Client: A glutamate on one strand of my target hydrogen-bonds to both backbone and side chain at the start of my minibinder's helix. The target is Pathogenesis-related protein 5 from Fusarium: MPVNTITFTLKNQCSSEVIWPAIQGSLEINGNTINDPIPAGLALNPFKSFTTAPFPVPWSGRIWARQHCKGDGTNCRVGDCGASSCWGKSTKAVTLFEVTAEPEKLWYNLSLVDGYTTGISVVPDKKGCKTLTCDVPPFLGGHDPSNTLCPATNLKLSNPEQPFKSLDQVDGCLSDCSLYGTDEYCCQNAWNDPNKCPASSAWFKEACPDAYSYPYDDTAVNTCELSDITIVFSCKKK

The starting binder is: RFRSFSAMMRQAESELEELDDDDSAWVALRVPPNRYLLMNKNGRQILFSSKDEAIAFIESDDFPGSSSSADSLLDSLRR

Folding the sequences together gives this model.
């Protein structure tokens, strides 16, 4: 009975970039250690994919792509976690796939609560599970600053000490939570109340209606029966 | 209502930064639908299927945190 495991297939759909996928989540279930399902420093050349071995359910975690790394997946300009393996580690300001897998149920979403970097499409194997998308256009494609939905204040630049002239300089888009760090933007402390915390980063919701744009944007949550999942990464055009 | 996983992790990291003990300090997160995640400053994360299982672990000899961290967690979980 396959109800106690899940696999992820991680696919690089970027046409000209290597990515280093990363996964982080619960390290133990019922006292048993869960090992990193991705080889440390795994690099995916354009159009390559990797499928994890089945690993145990229930499990909760996040998946993202690192970009512009050393070959072993360290020192990444985007999505860095300080090591070749991101297991038990964290990152900031990336597009996230987030999941809780249970024996008979999958809870899953895309999240821009920290920011946007690569596009992610989520494709469950089961026909009754919704495909989620948050692709690179409309707001991180092209070379003209006036063609992005990301506010100029929220652009994450490759080199923030150089004047912004071109979208080639852009590594991503920060959420208002990541940029300002206030309890209100991050729905923390006194603002940790879905009836008090206002929506923010509205341009994320315009670009990616399927994704969390702020911490309580839970129309983004999807459920279906347990399914293996394919995660497809995309990059700025070129 | 389902708070995003990113927001839960951000809050947990903020709470851990306010604690004095690096490795002995733990926080608890509710993970939808009914699971509980304990984590410490070193990123160790232990998932429990229920509140009662998390409480039993915190009260056990196997809990790696300090007694003050255990007391704080139990107060929070039992409220």
């Amino acid at each position: 009975m396959p109800v106690n495991t899940i696999t992820f297939t991680l696919k690089n759909q970027c046409s000209s970039e290597v990515i280093w996928p990363a996964i982080q989540g619960s390290l133990e279930i019922n006292g048993n250690t869960i090992n990193d399902p991705i080889p440390a420093g795994l690099a995916l050349n354009p159009f390559k994919s990797f499928t994890t071995a089945p690993f145990p359910v229930p499990w909760s975690g996040r998946i993202w792509a690192r970009q512009h790394c050393k070959g072993d997946g360290t020192n990444c300009r985007v999505g860095d976690c300080g090591a070749s393996s991101c297991w038990g580690k964290s990152t900031k300001a990336v597009t996230l796939f987030e999941v809780t897998a249970e024996p008979e149920k999958l809870w899953y979403n895309l999240s821009l609560v920290d920011g946007y970097t690569t596009g992610i499409s989520v494709v469950p194997d089961k026909k009754g599970c919704k495909t989620l998308t948050c692709d690179v256009p409309p707001f991180l494609g092209g070379h003209d600053p006036s063609n992005t939905l990301c506010p100029a204040t929220n652009l994450k630049l490759s080199n923030p000490e150089q004047p912004f002239k071109s979208l080639d300089q852009v590594d991503g888009c920060l959420s208002d939570c990541s940029l300002y760090g206030t309890d209100e933007y991050c729905c923390q402390n006194a603002w940790n109340d879905p009836n008090k915390c206002p929506a923010s980063s509205a341009w994320f919701k315009e670009a990616c209606p399927d994704a969390y744009s702020y911490p309580y944007d839970d129309t983004a949550v999807n459920t279906c029966e347990l399914s293996d999942i394919t995660i497809v990464f995309s990059c700025k055009k070129k | 209502r389902f708070r995003s996983f990113s927001a839960m992790m951000r809050q947990a990291e903020s709470e851990l930064e306010e604690l004095d003990d690096d490795d002995s300090a733990w926080v608890a997160l509710r993970v939808p639908p009914n699971r509980y995640l304990l984590m410490n400053k070193n990123g160790r994360q232990i998932l429990f299927s229920s509140k009662d299982e998390a409480i039993a672990f915190i009260e056990s000899d196997d809990f790696p945190g300090s007694s003050s961290s255990a007391d704080s967690l139990l107060d929070s979980l039992r409220r």

Consultant: That is the target's Glu98. Nearby, the binder's first residues lie along target Tyr212 to Asp218, and its third strand pairs with target Leu27 and Glu28. Every structure and binding effect here is computed by a prediction model, not measured.

Client: What about alanine in place of binder Ser4, proline in place of Glu13 and tyrosine in place of Leu37?

Consultant: A large predicted loss, with no reliable pose. Ser4 originally rests against target Tyr212 and Pro215, and Leu37 against target Ser26. Proline may disrupt the helix, but the mutations cannot be judged separately.

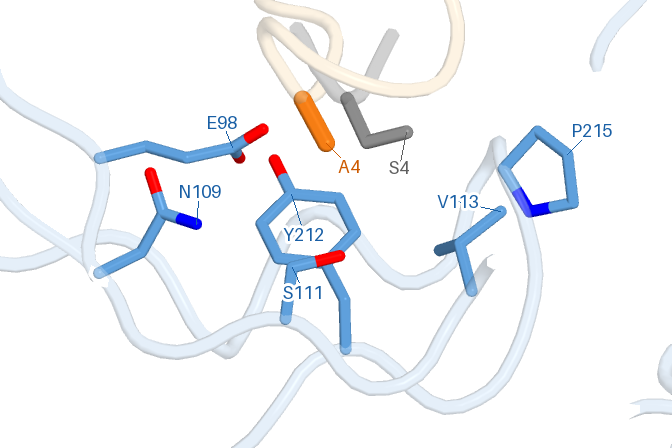
Alanine in place of Ser4 near target Tyr212 and Pro215, with old side chains gray, new ones orange and target residues blue. Each close-up shows one of several predicted models, with close polar atoms joined by dashes; only those that persist from model to model count as bonds in the text.

Client: Glutamate in place of Phe5, serine in place of Arg10 and leucine in place of Arg44?

Consultant: The calculation disfavors this candidate and leaves its placement uncertain. It removes a ring lying across target Ser60, Gly61, Arg62 and Glu98, plus the arginines paired with target Asp114 and Glu28. A new carboxylate beside Glu98 could also be repelled.

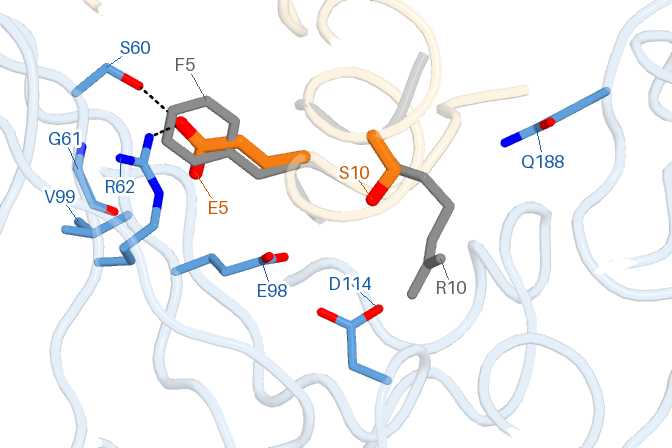
Glutamate in place of Phe5 and serine in place of Arg10, with target Arg62, Glu98 and Asp114.

Client: Arginine in place of Phe2, threonine in place of Ser4 and tyrosine in place of Ser6?

Consultant: The predicted effect is strongly negative, and no dependable pose emerges. Phe2 normally touches target Trp107, while Ser6's small hydroxyl bonds to target Glu98. Tyrosine may be too bulky there, though it is not tested alone.

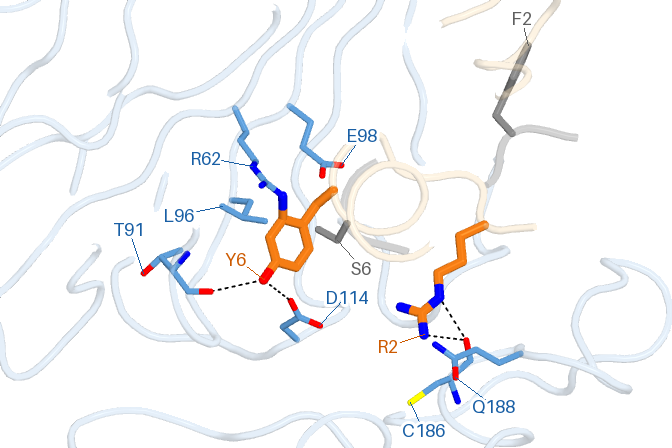
Tyrosine in place of Ser6 and arginine in place of Phe2, with target Arg62, Leu96 and Glu98.

Client: Glutamine in place of Arg1, alanine in place of Ser6 and aspartate in place of Met9?

Consultant: These are predicted to weaken binding greatly, without a trustworthy pose. Glutamine cannot keep Arg1's salt bridge to target Asp218, alanine lacks the hydroxyl for target Glu98, and aspartate replaces a nonpolar chain resting on target Arg62. Any could contribute.

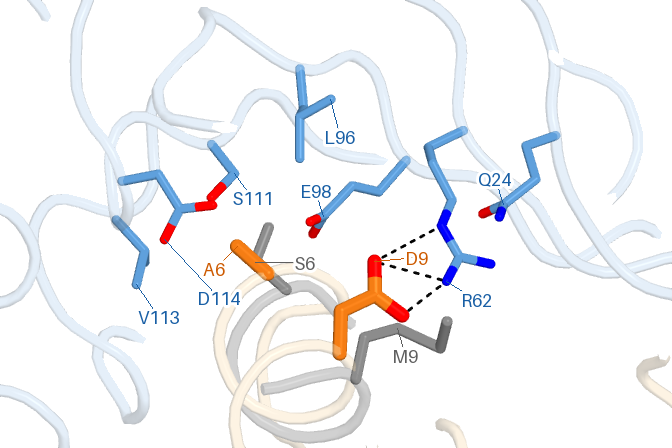
Alanine in place of Ser6 and aspartate in place of Met9, with target Arg62 and Glu98.

Client: Alanine in place of Arg35 and serine in place of Gly43?

Consultant: Predicted binding is essentially unchanged, so neither is kept. Alanine gives up the salt bridge to target Glu102 and the packing on target Pro58, while position 43 stays peripheral. That salt bridge seems dispensable.

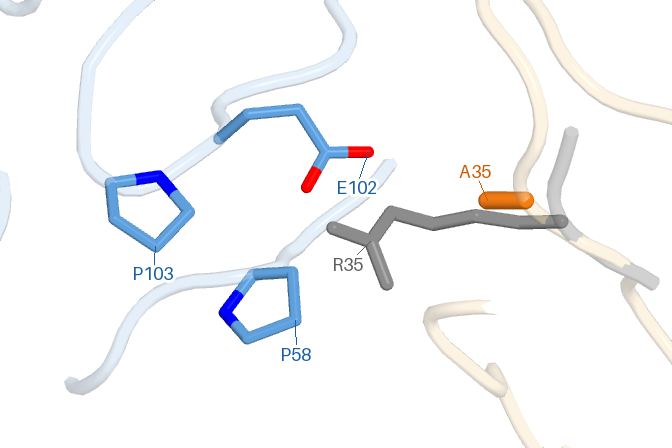
Alanine in place of Arg35, with target Pro58 and Glu102.

Client: Leucine in place of Arg3, arginine in place of Met9 and glycine in place of Pro33?

Consultant: A predicted loss, with the pose in doubt. Arg3 ordinarily reaches the backbone of target Cys187, and Pro33 sits on target Glu102 and Trp107. Glycine might loosen that binder loop, and the new arginine might repel target Arg62.

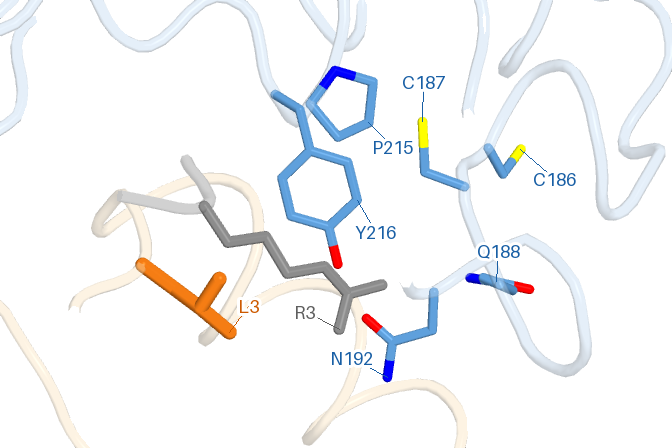
Leucine in place of Arg3, with target Cys187 and Tyr216.

Client: Proline in place of Gln11, isoleucine in place of Glu13 and tyrosine in place of Leu37?

Consultant: The calculation strongly disfavors them and settles on no convincing pose. Gln11's contacts with target Gln188 and Asn189 are at stake. As in the first candidate, tyrosine arrives alongside a helix proline, so its own effect is unknown.

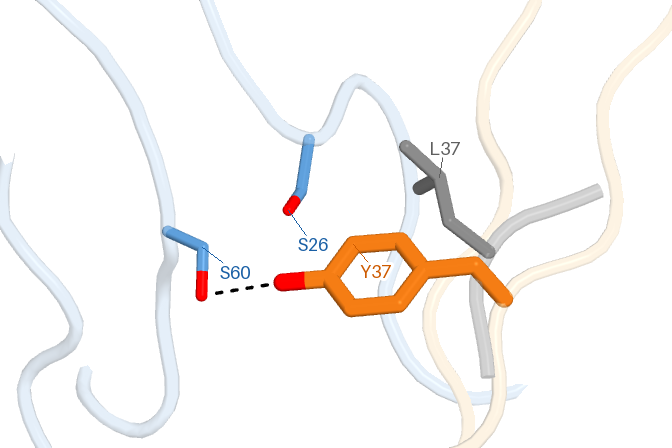
Tyrosine in place of Leu37, with target Ser26 and Ser60.

Client: Serine in place of Pro32 and methionine in place of Gln45?

Consultant: A large predicted gain makes this the working design. Where proline only grazed target Thr100, serine hydrogen-bonds to target Glu102 and meets Trp107. Methionine lies on target Gly25, and its backbone pairs with Glu28 as well as Leu27. Binder Val31 also gains a backbone bond to Thr100. The strands appear better seated, through either mutation or both.

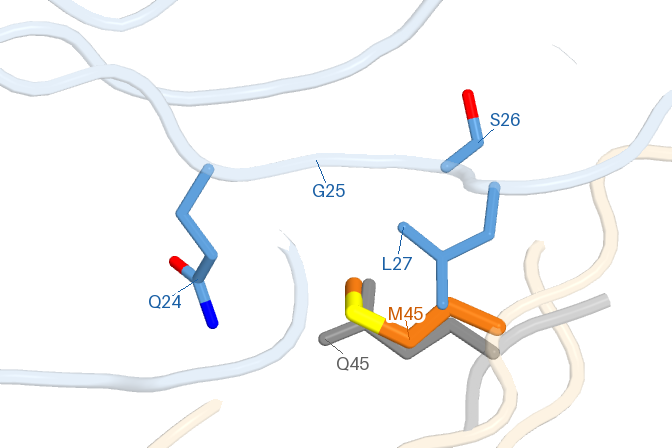
Methionine in place of Gln45, with target Gly25 and Leu27.

Client: On that design, glutamine in place of Arg3 and lysine in place of Arg10?

Consultant: The predicted effect is negative. Glutamine stays on target Tyr216 but loses arginine's hydrogen bonds to Cys187 and Asn192. Lysine keeps the salt bridge to target Asp114 but leaves Ser178 and Cys186. Preserving that charge pair apparently isn't enough.

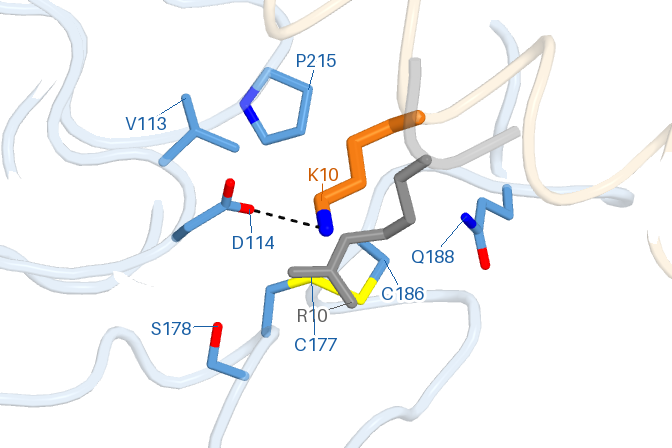
Lysine in place of Arg10, with target Asp114, Ser178 and Cys186.

Client: Proline in place of Met9 and isoleucine in place of Leu37?

Consultant: Binding is predicted to weaken sharply. Position 9 moves from target Arg62 to Gln188, and isoleucine loses target Ser26. Binder Arg10 ends up near the like-charged Arg62, suggesting that proline displaces the helix.

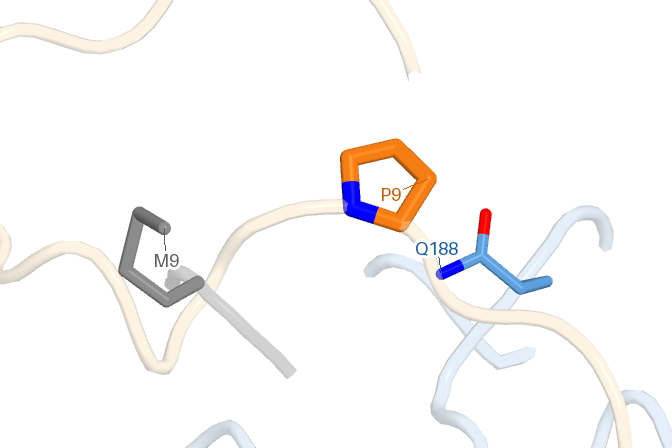
Proline in place of Met9 near target Gln188, with the old binder laid onto the new pose.

Client: Isoleucine in place of Val31, by itself?

Consultant: It is disfavored by the calculation. Valine fits against target Ser60 with a backbone bond to Thr100, whereas isoleucine hardly reaches either, and binder Ser32 leaves target Trp107. The extra carbon probably pushes the strand away.

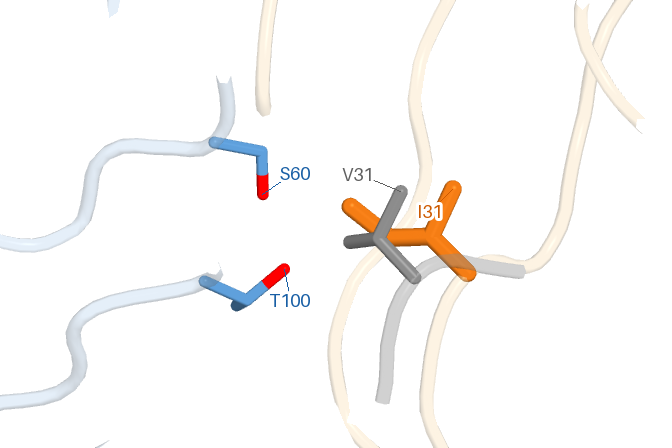
Isoleucine in place of Val31, with target Ser60 and Thr100.

Client: Methionine in place of Arg3?

Consultant: This is predicted to strengthen binding greatly and joins the working design. Arginine's hydrogen bonds give way to packing against target Cys187, Asn192 and Tyr216. A flexible, uncharged chain may suit this cysteine and aromatic surface. The earlier leucine and glutamine came with other mutations, so neither is a clean comparison.

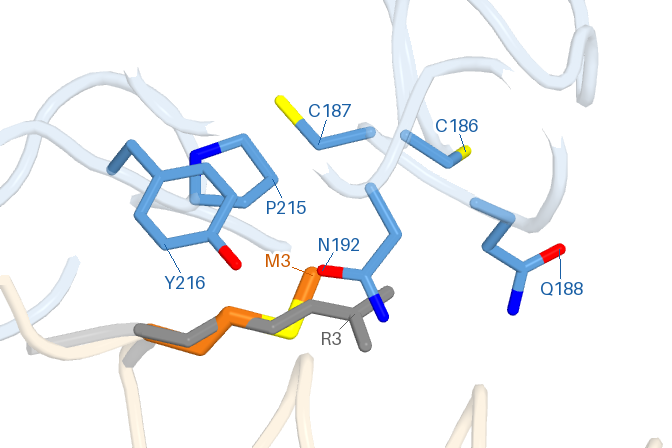
Methionine in place of Arg3, with target Cys187, Asn192 and Tyr216.

Client: Tryptophan in place of Phe5, aspartate in place of Arg35 and asparagine in place of Arg44?

Consultant: Together they give a predicted loss. Tryptophan keeps phenylalanine's contacts, reaches target Gly25 and hydrogen-bonds to Ser60. However, aspartate puts negative charge beside target Glu102, and asparagine drops the salt bridge to Glu28. Those charge changes may outweigh anything the larger ring offers.

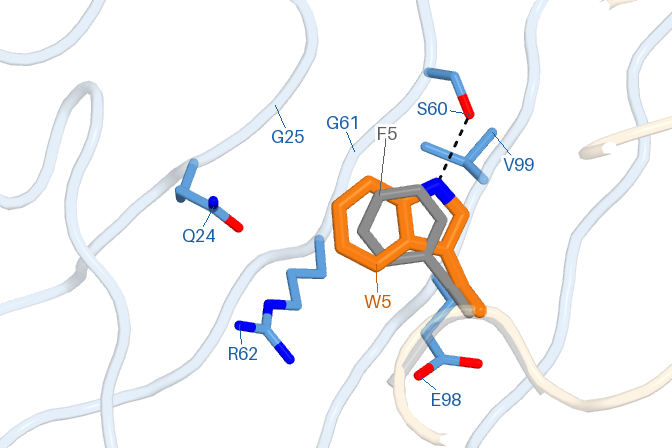
Tryptophan in place of Phe5, with target Gly25, Ser60 and Glu98.

Client: Alanine in place of binder Val27?

Consultant: The predicted effect is negative, although neither residue steadily touches the target. Binder Val31 and Met45 lose some packing, so valine may support the sheet, but direct contacts do not explain the result.

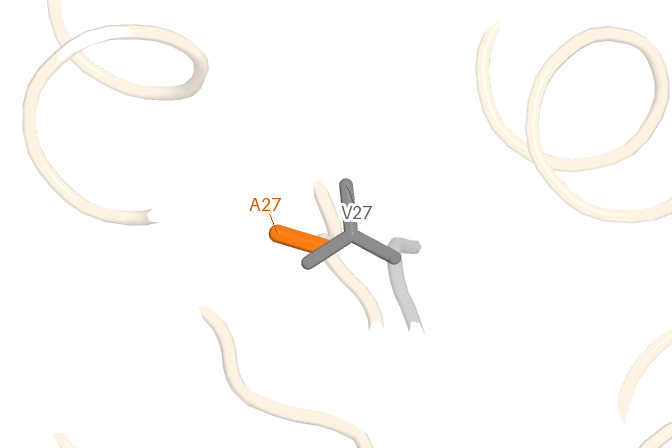
Alanine in place of Val27, with no target residue close enough to draw.

Client: Arginine in place of Ser14, aspartate in place of Ser24 and valine in place of Arg35?

Consultant: The calculation favors this candidate, and all three are kept. Ser14 had no steady partner, but arginine forms a salt bridge with target Asp183 and a hydrogen bond to Gln188. Valine trades the Glu102 salt bridge for packing on target Thr100 and Glu102, and position 24 stays off the interface. The new charge pair plausibly helps, though it is not isolated.

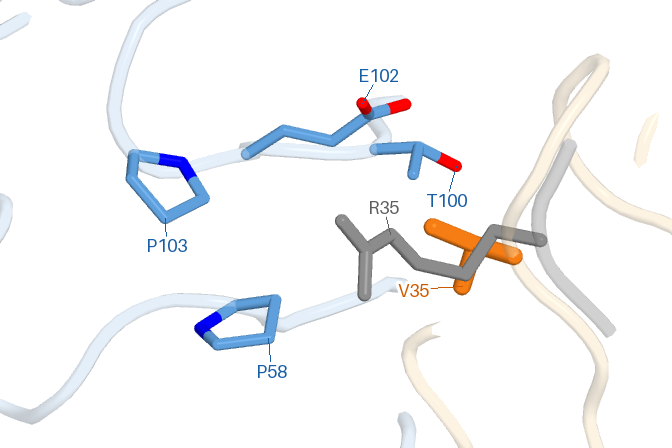
Valine in place of Arg35, with target Thr100 and Glu102.

Client: Which design comes out best overall?

Consultant: That one, with a confidently modelled interface and far stronger predicted binding than the start. It carries Met3, Arg14, Asp24, Ser32, Val35 and Met45: RFMSFSAMMRQAERELEELDDDDDAWVALRVSPNVYLLMNKNGRMILFSSKDEAIAFIESDDFPGSSSSADSLLDSLRR

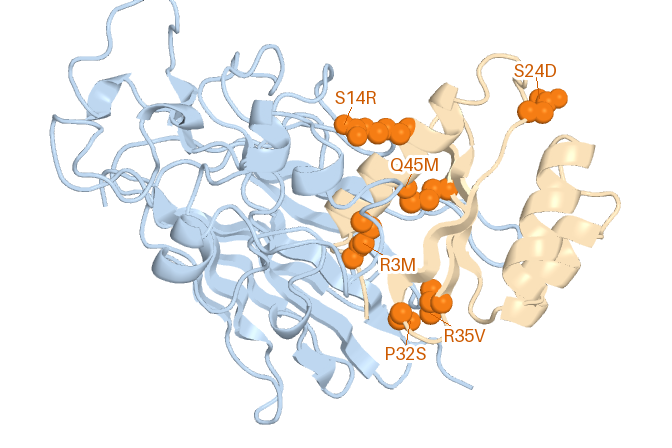
The final complex, target pale blue and binder pale orange, with side chains that differ from the start as orange spheres.

Client: So what does this target want from a binder?

Consultant: The predictions favor methionine at binder position 3, against target Cys187 and Tyr216, and valine at both 31, beside target Ser60, and the noncontacting 27. Single mutations support those choices.

The rest comes from combined mutations and modelled contacts. Favored designs keep an aromatic ring at 5 over target Ser60 to Arg62, a small hydroxyl at 6 for Glu98, and arginines at 1, 10, 14 and 44 facing target Asp218, Asp114, Asp183 and Glu28. They pair Ser32 with target Glu102, and the backbone of Met45 and Leu47 with the target's Leu27 and Glu28 stretch. Position 35 can be small and nonpolar.

The calculations argue against prolines within the helix, extra bulk at 6 or 31, and acidic side chains facing target Glu98 or Glu102.